Substitutions in a minibinder against an SRPBCC domain protein

The target is an SRPBCC domain-containing protein from Leptonema illini.

Target sequence: MKRLHFDIVIKAPVEKVWECMLGDTGYRSWTRVFSEGSFFRGEWKTGAKMLFLAPFEGSEGGMVSRIKEASPYKHVMIEHLGMIENGVEDTTSEKVKPWAGAEENYFFKEHAEGTELRIETDMDDQHVEFFERVWPQALATLKQNCEA

Starting binder sequence: NDEIEAAFARLIRLAEEGNDAGLRPAARRLLRLLYPAAISGEPDTEDISRLFRRLFRVMRRVVEENSDEDDDEENEELYREVRQFYFFFFIRR

Predicted starting complex, target first:
């Protein structure tokens, strides 16, 4: 696992950036580059179970996760626990063990020009290059949405 | 990419002929071509995702139609490999 870091300055108040990023409609938009039809099911609050989902095989597939900590307008810390497919969760098999416990963290900070959003995400070495290309694209879409 | 399209055309042909022995090496070759393409973004990521979804559908059909014995484990193992590749590039982020 390697921890990737991304940051972007968005010309909008922190509260707007939070709502654009983590609200249902906005989330579906900025995450599209990762997976068409990407969405979440759950609440952005400490201790909550979260499902990060996309269309997969005529149904839904994605990640089973837990919100380690959520402080509104300041940060969200996510721990990925395993995968889910057609309502069936897998947090224990050999295929999820190598990446179970991987973190995805968002940090929001006031900035002179709006908001500085910082991302930390744990990634398998073999996928690092792909996500170093794709994460900036997702964040550019989020910026466009927030500044519109 | 001509090489990716040729590899996919071969895979479809083998699936239509019911040639399971040729199908598995062809699917593995296609995976070896798609992985670097996904990393580089050439062809476009959306095109690669679409080609991969076609591969996945072909392999699923092979597994479902060939539930007969001796090749089932090898076909299912390959199907799982294809699904894991797709999951890590296009579902998990």
């Amino acid at each position: 696992m390697k921890r990737l870091h991304f940051d972007i300055v968005i010309k909008a108040p922190v509260e707007k950036v939070w709502e654009c990023m983590l609200g249902d409609t906005g989330y579906r938009s900025w995450t599209r580059v990762f997976s068409e039809g990407s969405f979440f099911r759950g609440e952005w609050k400490t201790g909550a179970k979260m499902l990060f989902l996309a269309p997969f095989e005529g149904s839904e597939g994605g990640m089973v996760s837990r919100i380690k900590e959520a402080s509104p307008y300041k940060h969200v810390m996510i721990e990925h626990l395993g995968m889910i497919e057609n309502g069936v969760e897998d947090t224990t098999s050999e295929k999820v063990k190598p990446w179970a416990g991987a973190e995805e963290n968002y940090f929001f900070k006031e900035h002179a020009e709006g908001t500085e959003l910082r991302i930390e995400t744990d990634m398998d070495d073999q996928h690092v290059e792909f996500f170093e290309r794709v994460w900036p694209q997702a964040l550019a879409t989020l910026k466009q949405n927030c500044e519109a | 990419n001509d090489e990716i399209e040729a590899a996919f055309a071969r895979l479809i042909r083998l699936a239509e002929e019911g040639n399971d022995a040729g199908l598995r090496p062809a699917a593995r070759r296609l995976l070896r071509l798609l992985y670097p393409a996904a990393i580089s973004g050439e062809p476009d990521t959306e095109d690669i995702s679409r080609l991969f979804r076609r591969l996945f559908r072909v392999m699923r059909r092979v597994v479902e139609e060939n539930s007969d014995e001796d090749d089932d484990e090898e076909n299912e193992e390959l199907y799982r490999e294809v699904r894991q590749f797709y999951f890590f590039f296009f579902i998990r982020r």

Every structure and binding outcome here comes from computation, not experiment.

Design 1. What does F56Y+R83H+F87S do in binder helices 3 and 4? Result: it is predicted to destabilize the complex. In the starting design, binder F56 lies against target F56 and E57, R83 forms a salt bridge with target E85, and F87 covers target G62, M83 and W99. The variant has no reliable pose. Losing a charge and a large ring may matter, but the three effects cannot be separated.

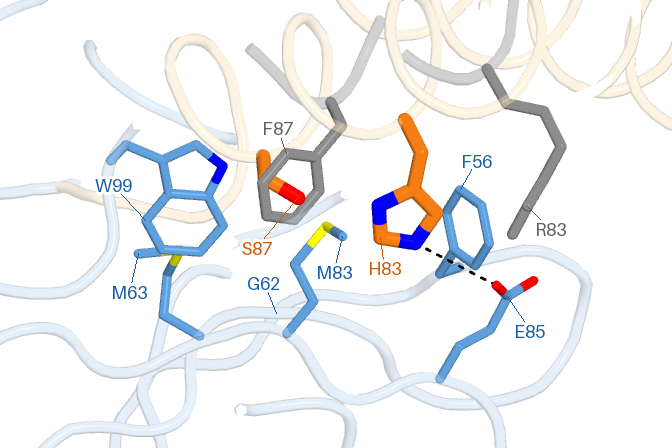
R83H and F87S near target F56, M83, E85 and W99, with old side chains in gray, new ones in orange and target residues in blue. The close-ups each come from a single predicted structure, whose polar contacts are dashed; only those that persist from model to model count as bonds in the text.

Design 2. How does R93H, at the binder's C-terminus, compare with the incumbent? Result: a predicted loss. R93 hydrogen-bonds to target Y27, rests against F34 and F131, and pairs with E104. Histidine is shorter and mostly neutral, so it probably cannot span these partners. This one substitution is enough to leave the pose uncertain.

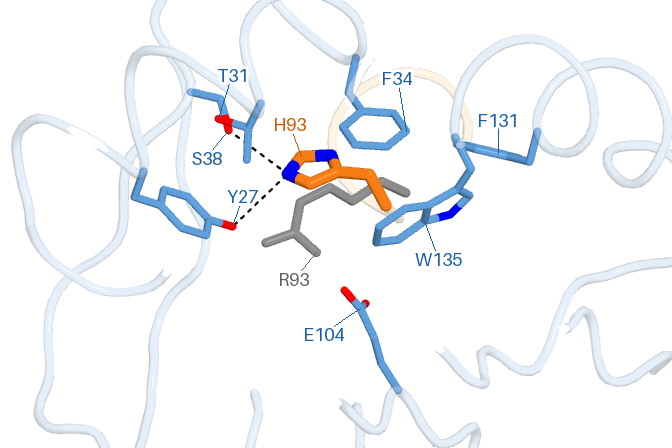
R93H with target Y27, F34, E104 and F131.

Design 3. What follows from R83F+F87Y+F90Q, all in helix 4? Result: the binder is predicted to bind more weakly. Phenylalanine cannot keep the salt bridge from R83 to target E85, and tyrosine brings a hydroxyl to the largely nonpolar patch under F87. F90 bonds to target S35 through its backbone, which glutamine could in principle also do. No dependable pose emerges to distinguish these effects. The starting design stays.

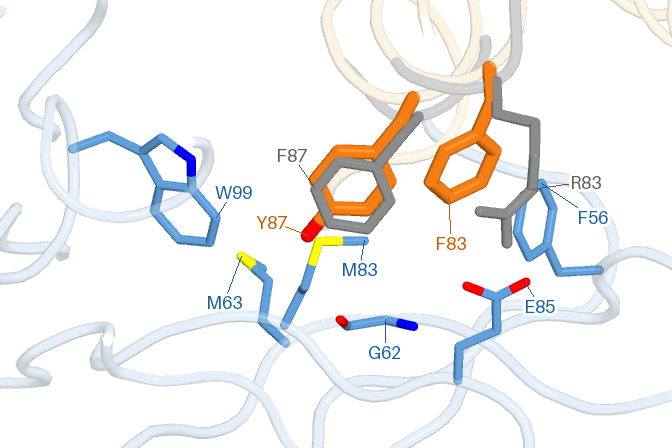
F87Y and R83F, laid onto the incumbent's pose, near target F56, M83, E85 and W99.

Design 4. What about Y35F+R60W+R92E, in helix 2, helix 3 and the tail? Result: the complex is predicted to be less stable, and the set is dropped. The substitutions remove the hydroxyl of Y35, which bonds to the backbone of target Q126, and the charge of R60, which pairs with target E57. They also reverse the charge of R92, which lies on target M63 and W99. Extra negative charge may suit this acidic site poorly, though the variant cannot be placed reliably.

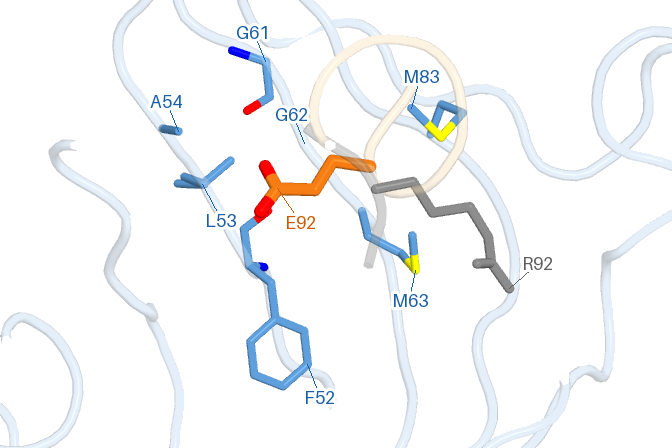
R92E with target L53, A54, G62, M63 and M83.

Design 5. How does the binder fare with F56L+F87V+R93L? Result: a predicted loss against the incumbent. Two binder rings that cover the target around its F56 and M83 become smaller aliphatic groups. Leucine at 93 stays greasy but can offer nothing polar to target Y27 or E104. The pose is unresolved, so these explanations remain inferences.

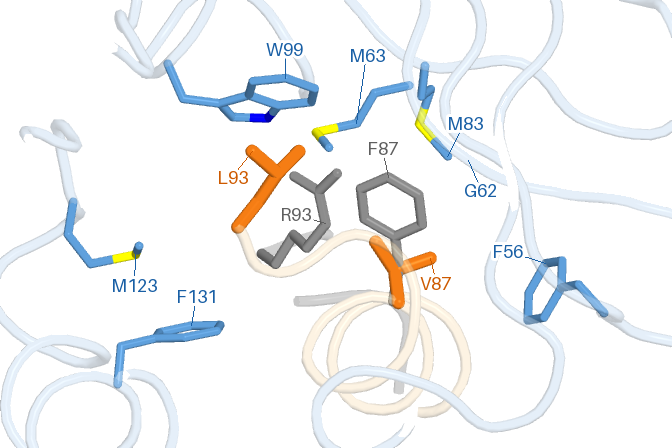
R93L and F87V, laid onto the incumbent's pose, near target F56, M63, M83 and F131.

Design 6. What does Y35H do in helix 2? Result: it is predicted to stabilize the complex greatly, and becomes the incumbent. The tyrosine's hydrogen bond to the backbone of target Q126 disappears, and H35 makes no lasting contact. The binder shifts: P36 now meets target F130 and bonds through its backbone to R133, while E42 reaches target Q137. Binder A38 and T45 give up their bonds to target R133, and I39 leaves E129. The smaller ring may let the binder seat better, although the contacts alone do not explain so large a gain.

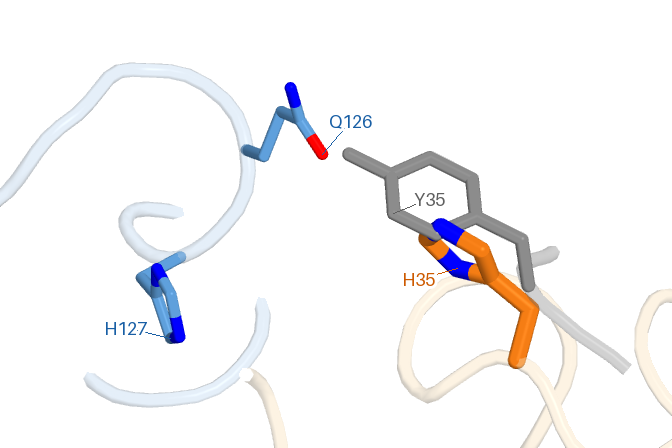
Y35H beside target Q126 and H127.

Design 7. Next, what is the effect of F56M+F87I+R93H? Result: a large predicted loss. In the incumbent, binder F56 touches target F56 and E57, F87 spans target F56, G61, G62 and M83, and R93 adds target M63 to its earlier partners. The variant has no trustworthy pose. R93H is unfavorable alone in design 2, making it a likely contributor, but the other two are not cleared.

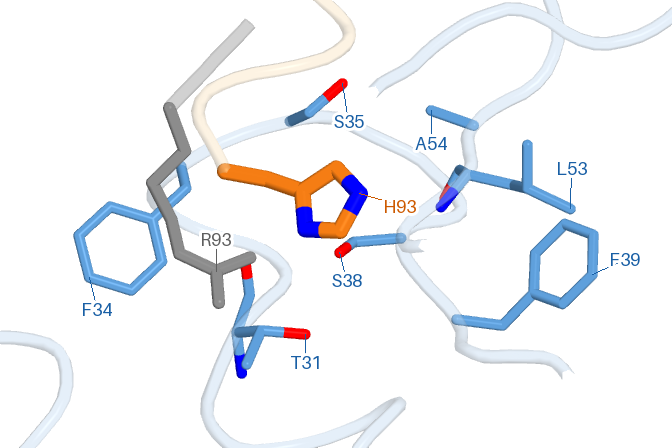
R93H, laid onto the incumbent's pose, near target T31, F34, S35 and S38.

Design 8. What comes of G41Q+F56Y+I91T, in the loop after helix 2 and in helices 3 and 4? Result: binding is predicted to be much weaker. Binder G41 only grazes target R133, while binder F56 and I91 both lean on target F56, with I91 also on G61. Two substitutions add hydroxyls around that ring, and glutamine may restrict the loop. Without a settled pose, none can be singled out.

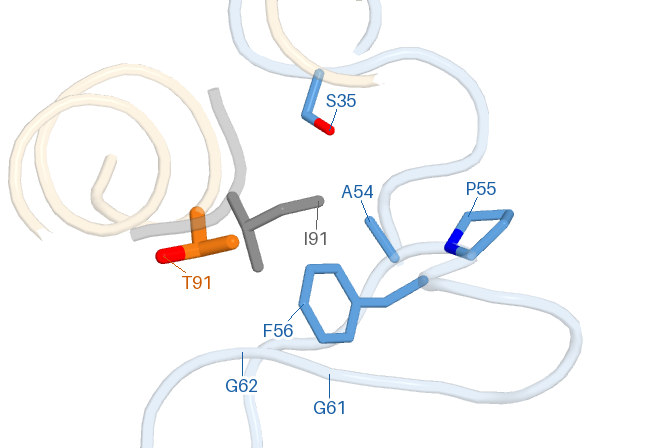
I91T with target A54, P55, F56, G61 and G62.

Design 9. How does I39M+P43L+F56M, running from helix 2 to helix 3, compare? Result: a predicted gain, and all three are carried forward. I39 offers a backbone bond to target R133, whereas M39 lies against E129. Binder P43 touches target F130 and V134, but L43 finds no steady partner. M56 retains the contacts with target F56 and E57, so a ring is not essential there. The pose moves, with binder A38 taking over from P36 at target F130 and R133, E42 leaving target Q137, and E46 nearing the like charge of target E36. These trades do not clearly account for the gain.

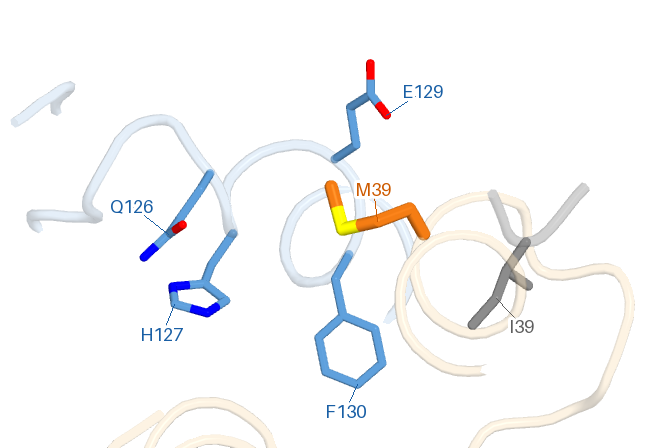
I39M near target Q126, H127, E129 and F130, with the old binder laid onto the new pose.

Design 10. What happens with T45V+S49N+F88R, in helices 3 and 4? Result: the binder is predicted to bind more tightly, and this design becomes the incumbent. T45 touches only target F130, while V45, with a methyl in place of the hydroxyl, fits against V33, F130 and V134. Position 49 has no steady contact before or after. R88 gives up the phenylalanine's contact with target W99, keeps H127 and forms a salt bridge with D124. Binder R92 also pairs with target D124, and F87 gains target G61 as I91 leaves G62. Better nonpolar packing and charge pairing are both plausible causes, neither tested alone.

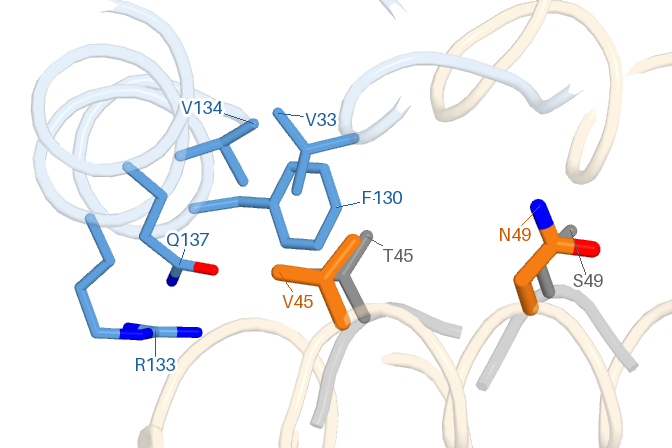
T45V and S49N near target V33, F130, R133 and V134.

Design 11. What does G41W+Y79K+R88I do in the loop after helix 2 and in helix 4? Result: it is predicted to destabilize the complex severely. Tryptophan puts bulk where G41 just brushes target R133. Lysine replaces Y79, which both hydrogen-bonds to and rests on target E57. Isoleucine cannot keep the salt bridge from R88 to target D124. Any of these could matter, and no convincing pose is found.

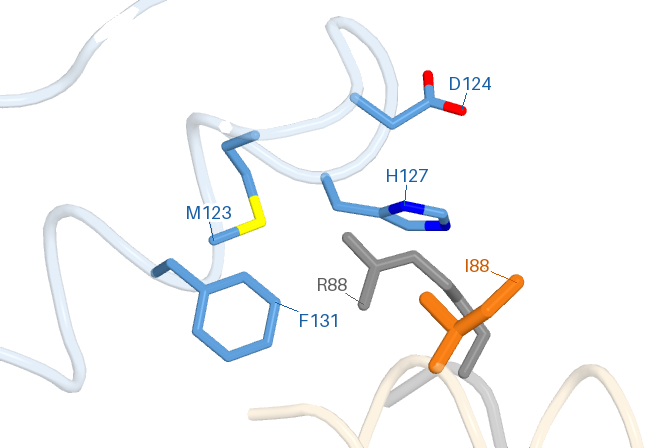
R88I with target M123, D124, H127 and F131.

Design 12. How does R83H+F87K+R93N fare in helix 4 and the tail? Result: a large predicted loss. R83 now pairs with both target E57 and E85, and R93 with target E104. Neither replacement has arginine's reach or dependable charge. Lysine also puts a charge where F87 covers target F56, G61, G62 and M83. These are likely costs, though the variant's placement is too uncertain to show them.

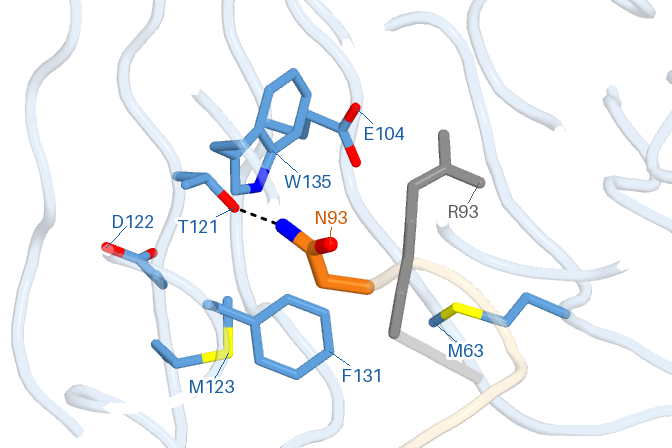
R93N with target M63, E104, M123 and F131.

Design 13. What is the outcome of S40K+E81D+R93H, in helix 2, helix 4 and the tail? Result: the binder is predicted to bind far more weakly, with no reliable pose. S40 scarcely reaches target R133, and binder E81 has no steady partner. R93 is the only well-connected residue changed, so its loss is the leading suspect, though lysine at 40 might also repel target R133.

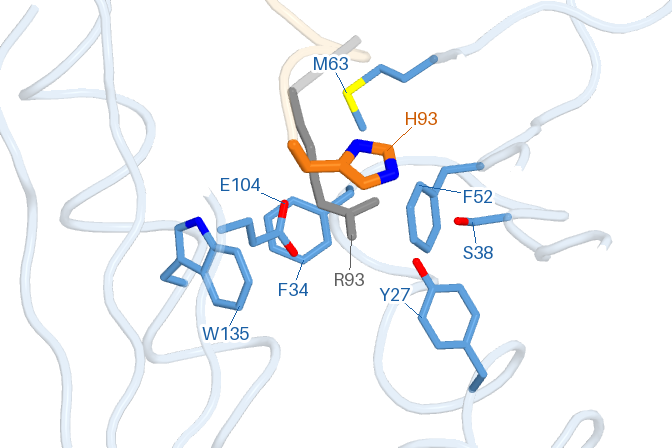
R93H, laid onto the incumbent's pose, near target Y27, F34, M63 and E104.

Design 14. What does F89S+F90M+I91M do at the end of helix 4? Result: the complex is predicted to be much less stable. F89 sits against target H127 and F130, whereas S89 only skims H127 and F131. M90 keeps target F130 but loses the backbone bond to S35. M91 leaves target F56 and G61 for L53, A54 and G62. Binder R83 gains packing with target E85, which apparently cannot offset the thinner aromatic cover and the lost bond.

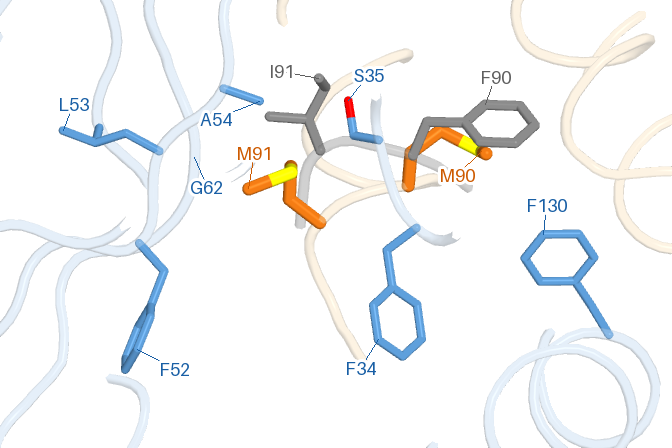
I91M and F90M near target S35, L53, A54, G62 and F130.

Design 15. How does V45S+F87Y+R88F, in helices 3 and 4, compare with the incumbent? Result: a large predicted loss. S45 bonds to the backbone of target V33 and keeps F130, but no longer packs against V33 or V134. Y87 trades target F56 and M83 for E85. F88 regains target W99 at the cost of the D124 salt bridge. As the pose shifts, binder R53 and R57 reach target F56 and E57 respectively, while Y79 and R83 lose their polar links to target E57 and I91 leaves target F56. The new contacts seem poor substitutes for the old.

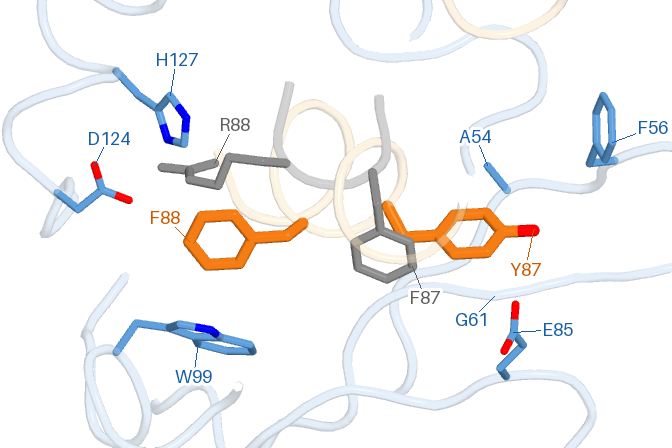
F87Y and R88F near target F56, G61, E85, W99, D124 and H127.

Design 16. What follows from M39I+R83L+F90L, in helices 2 and 4? Result: much weaker binding is predicted. In the incumbent, M39 touches target H127 and F130 and bonds through its backbone to R133. I39 keeps all but F130. L83 touches target E85 but loses F56 and both salt bridges. L90 leaves target F130 and the S35 bond to lie against S35, L53 and A54. The shifted binder gains contacts through H35, I48 and R53, but A38 leaves target F130, and M56 and Y79 lose links to target E57. Weakening both the aromatic and the acidic patch probably explains the loss.

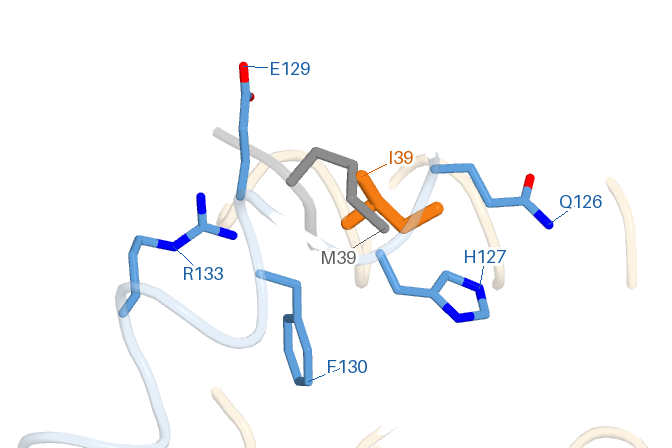
M39I with target H127, E129, F130 and R133.

The best design overall is design 10, which carries Y35H+I39M+P43L+T45V+S49N+F56M+F88R. It is predicted to bind far more tightly than the starting design, with a confidently modelled interface.

Final binder sequence: NDEIEAAFARLIRLAEEGNDAGLRPAARRLLRLLHPAAMSGELDVEDINRLFRRLMRVMRRVVEENSDEDDDEENEELYREVRQFYFRFFIRR

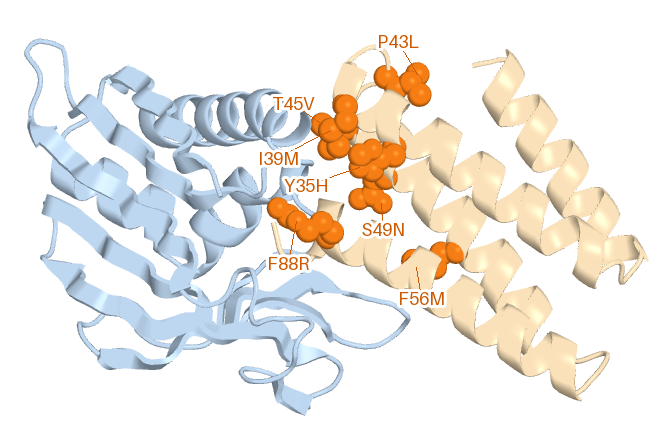
The final complex, with the target in pale blue, the binder in pale orange and side chains that differ from the start as orange spheres.

What does this target want from a binder? The predictions favor nonpolar cover on two patches. Binder A38, M39, V45, F89 and F90 surround target F130, with backbone bonds to target R133 and S35. Binder M56, Y86, F87 and I91 gather around target F56. At position 35, histidine is favored over tyrosine despite making no steady contact.

The predictions also favor long, positive side chains facing the target's acids: binder R83 for E57 and E85, R88 and R92 for D124, and R93 for E104. R93 also engages target Y27, F34, M63 and F131, and binder Y79 adds a hydrogen bond to target E57.

They disfavor replacing those arginines, shrinking the rings at 87, 89 and 90, or putting polar groups at 45 and 87. Only Y35H and R93H are tested alone, so the rest of this advice is inferred from combined substitutions and modelled contacts.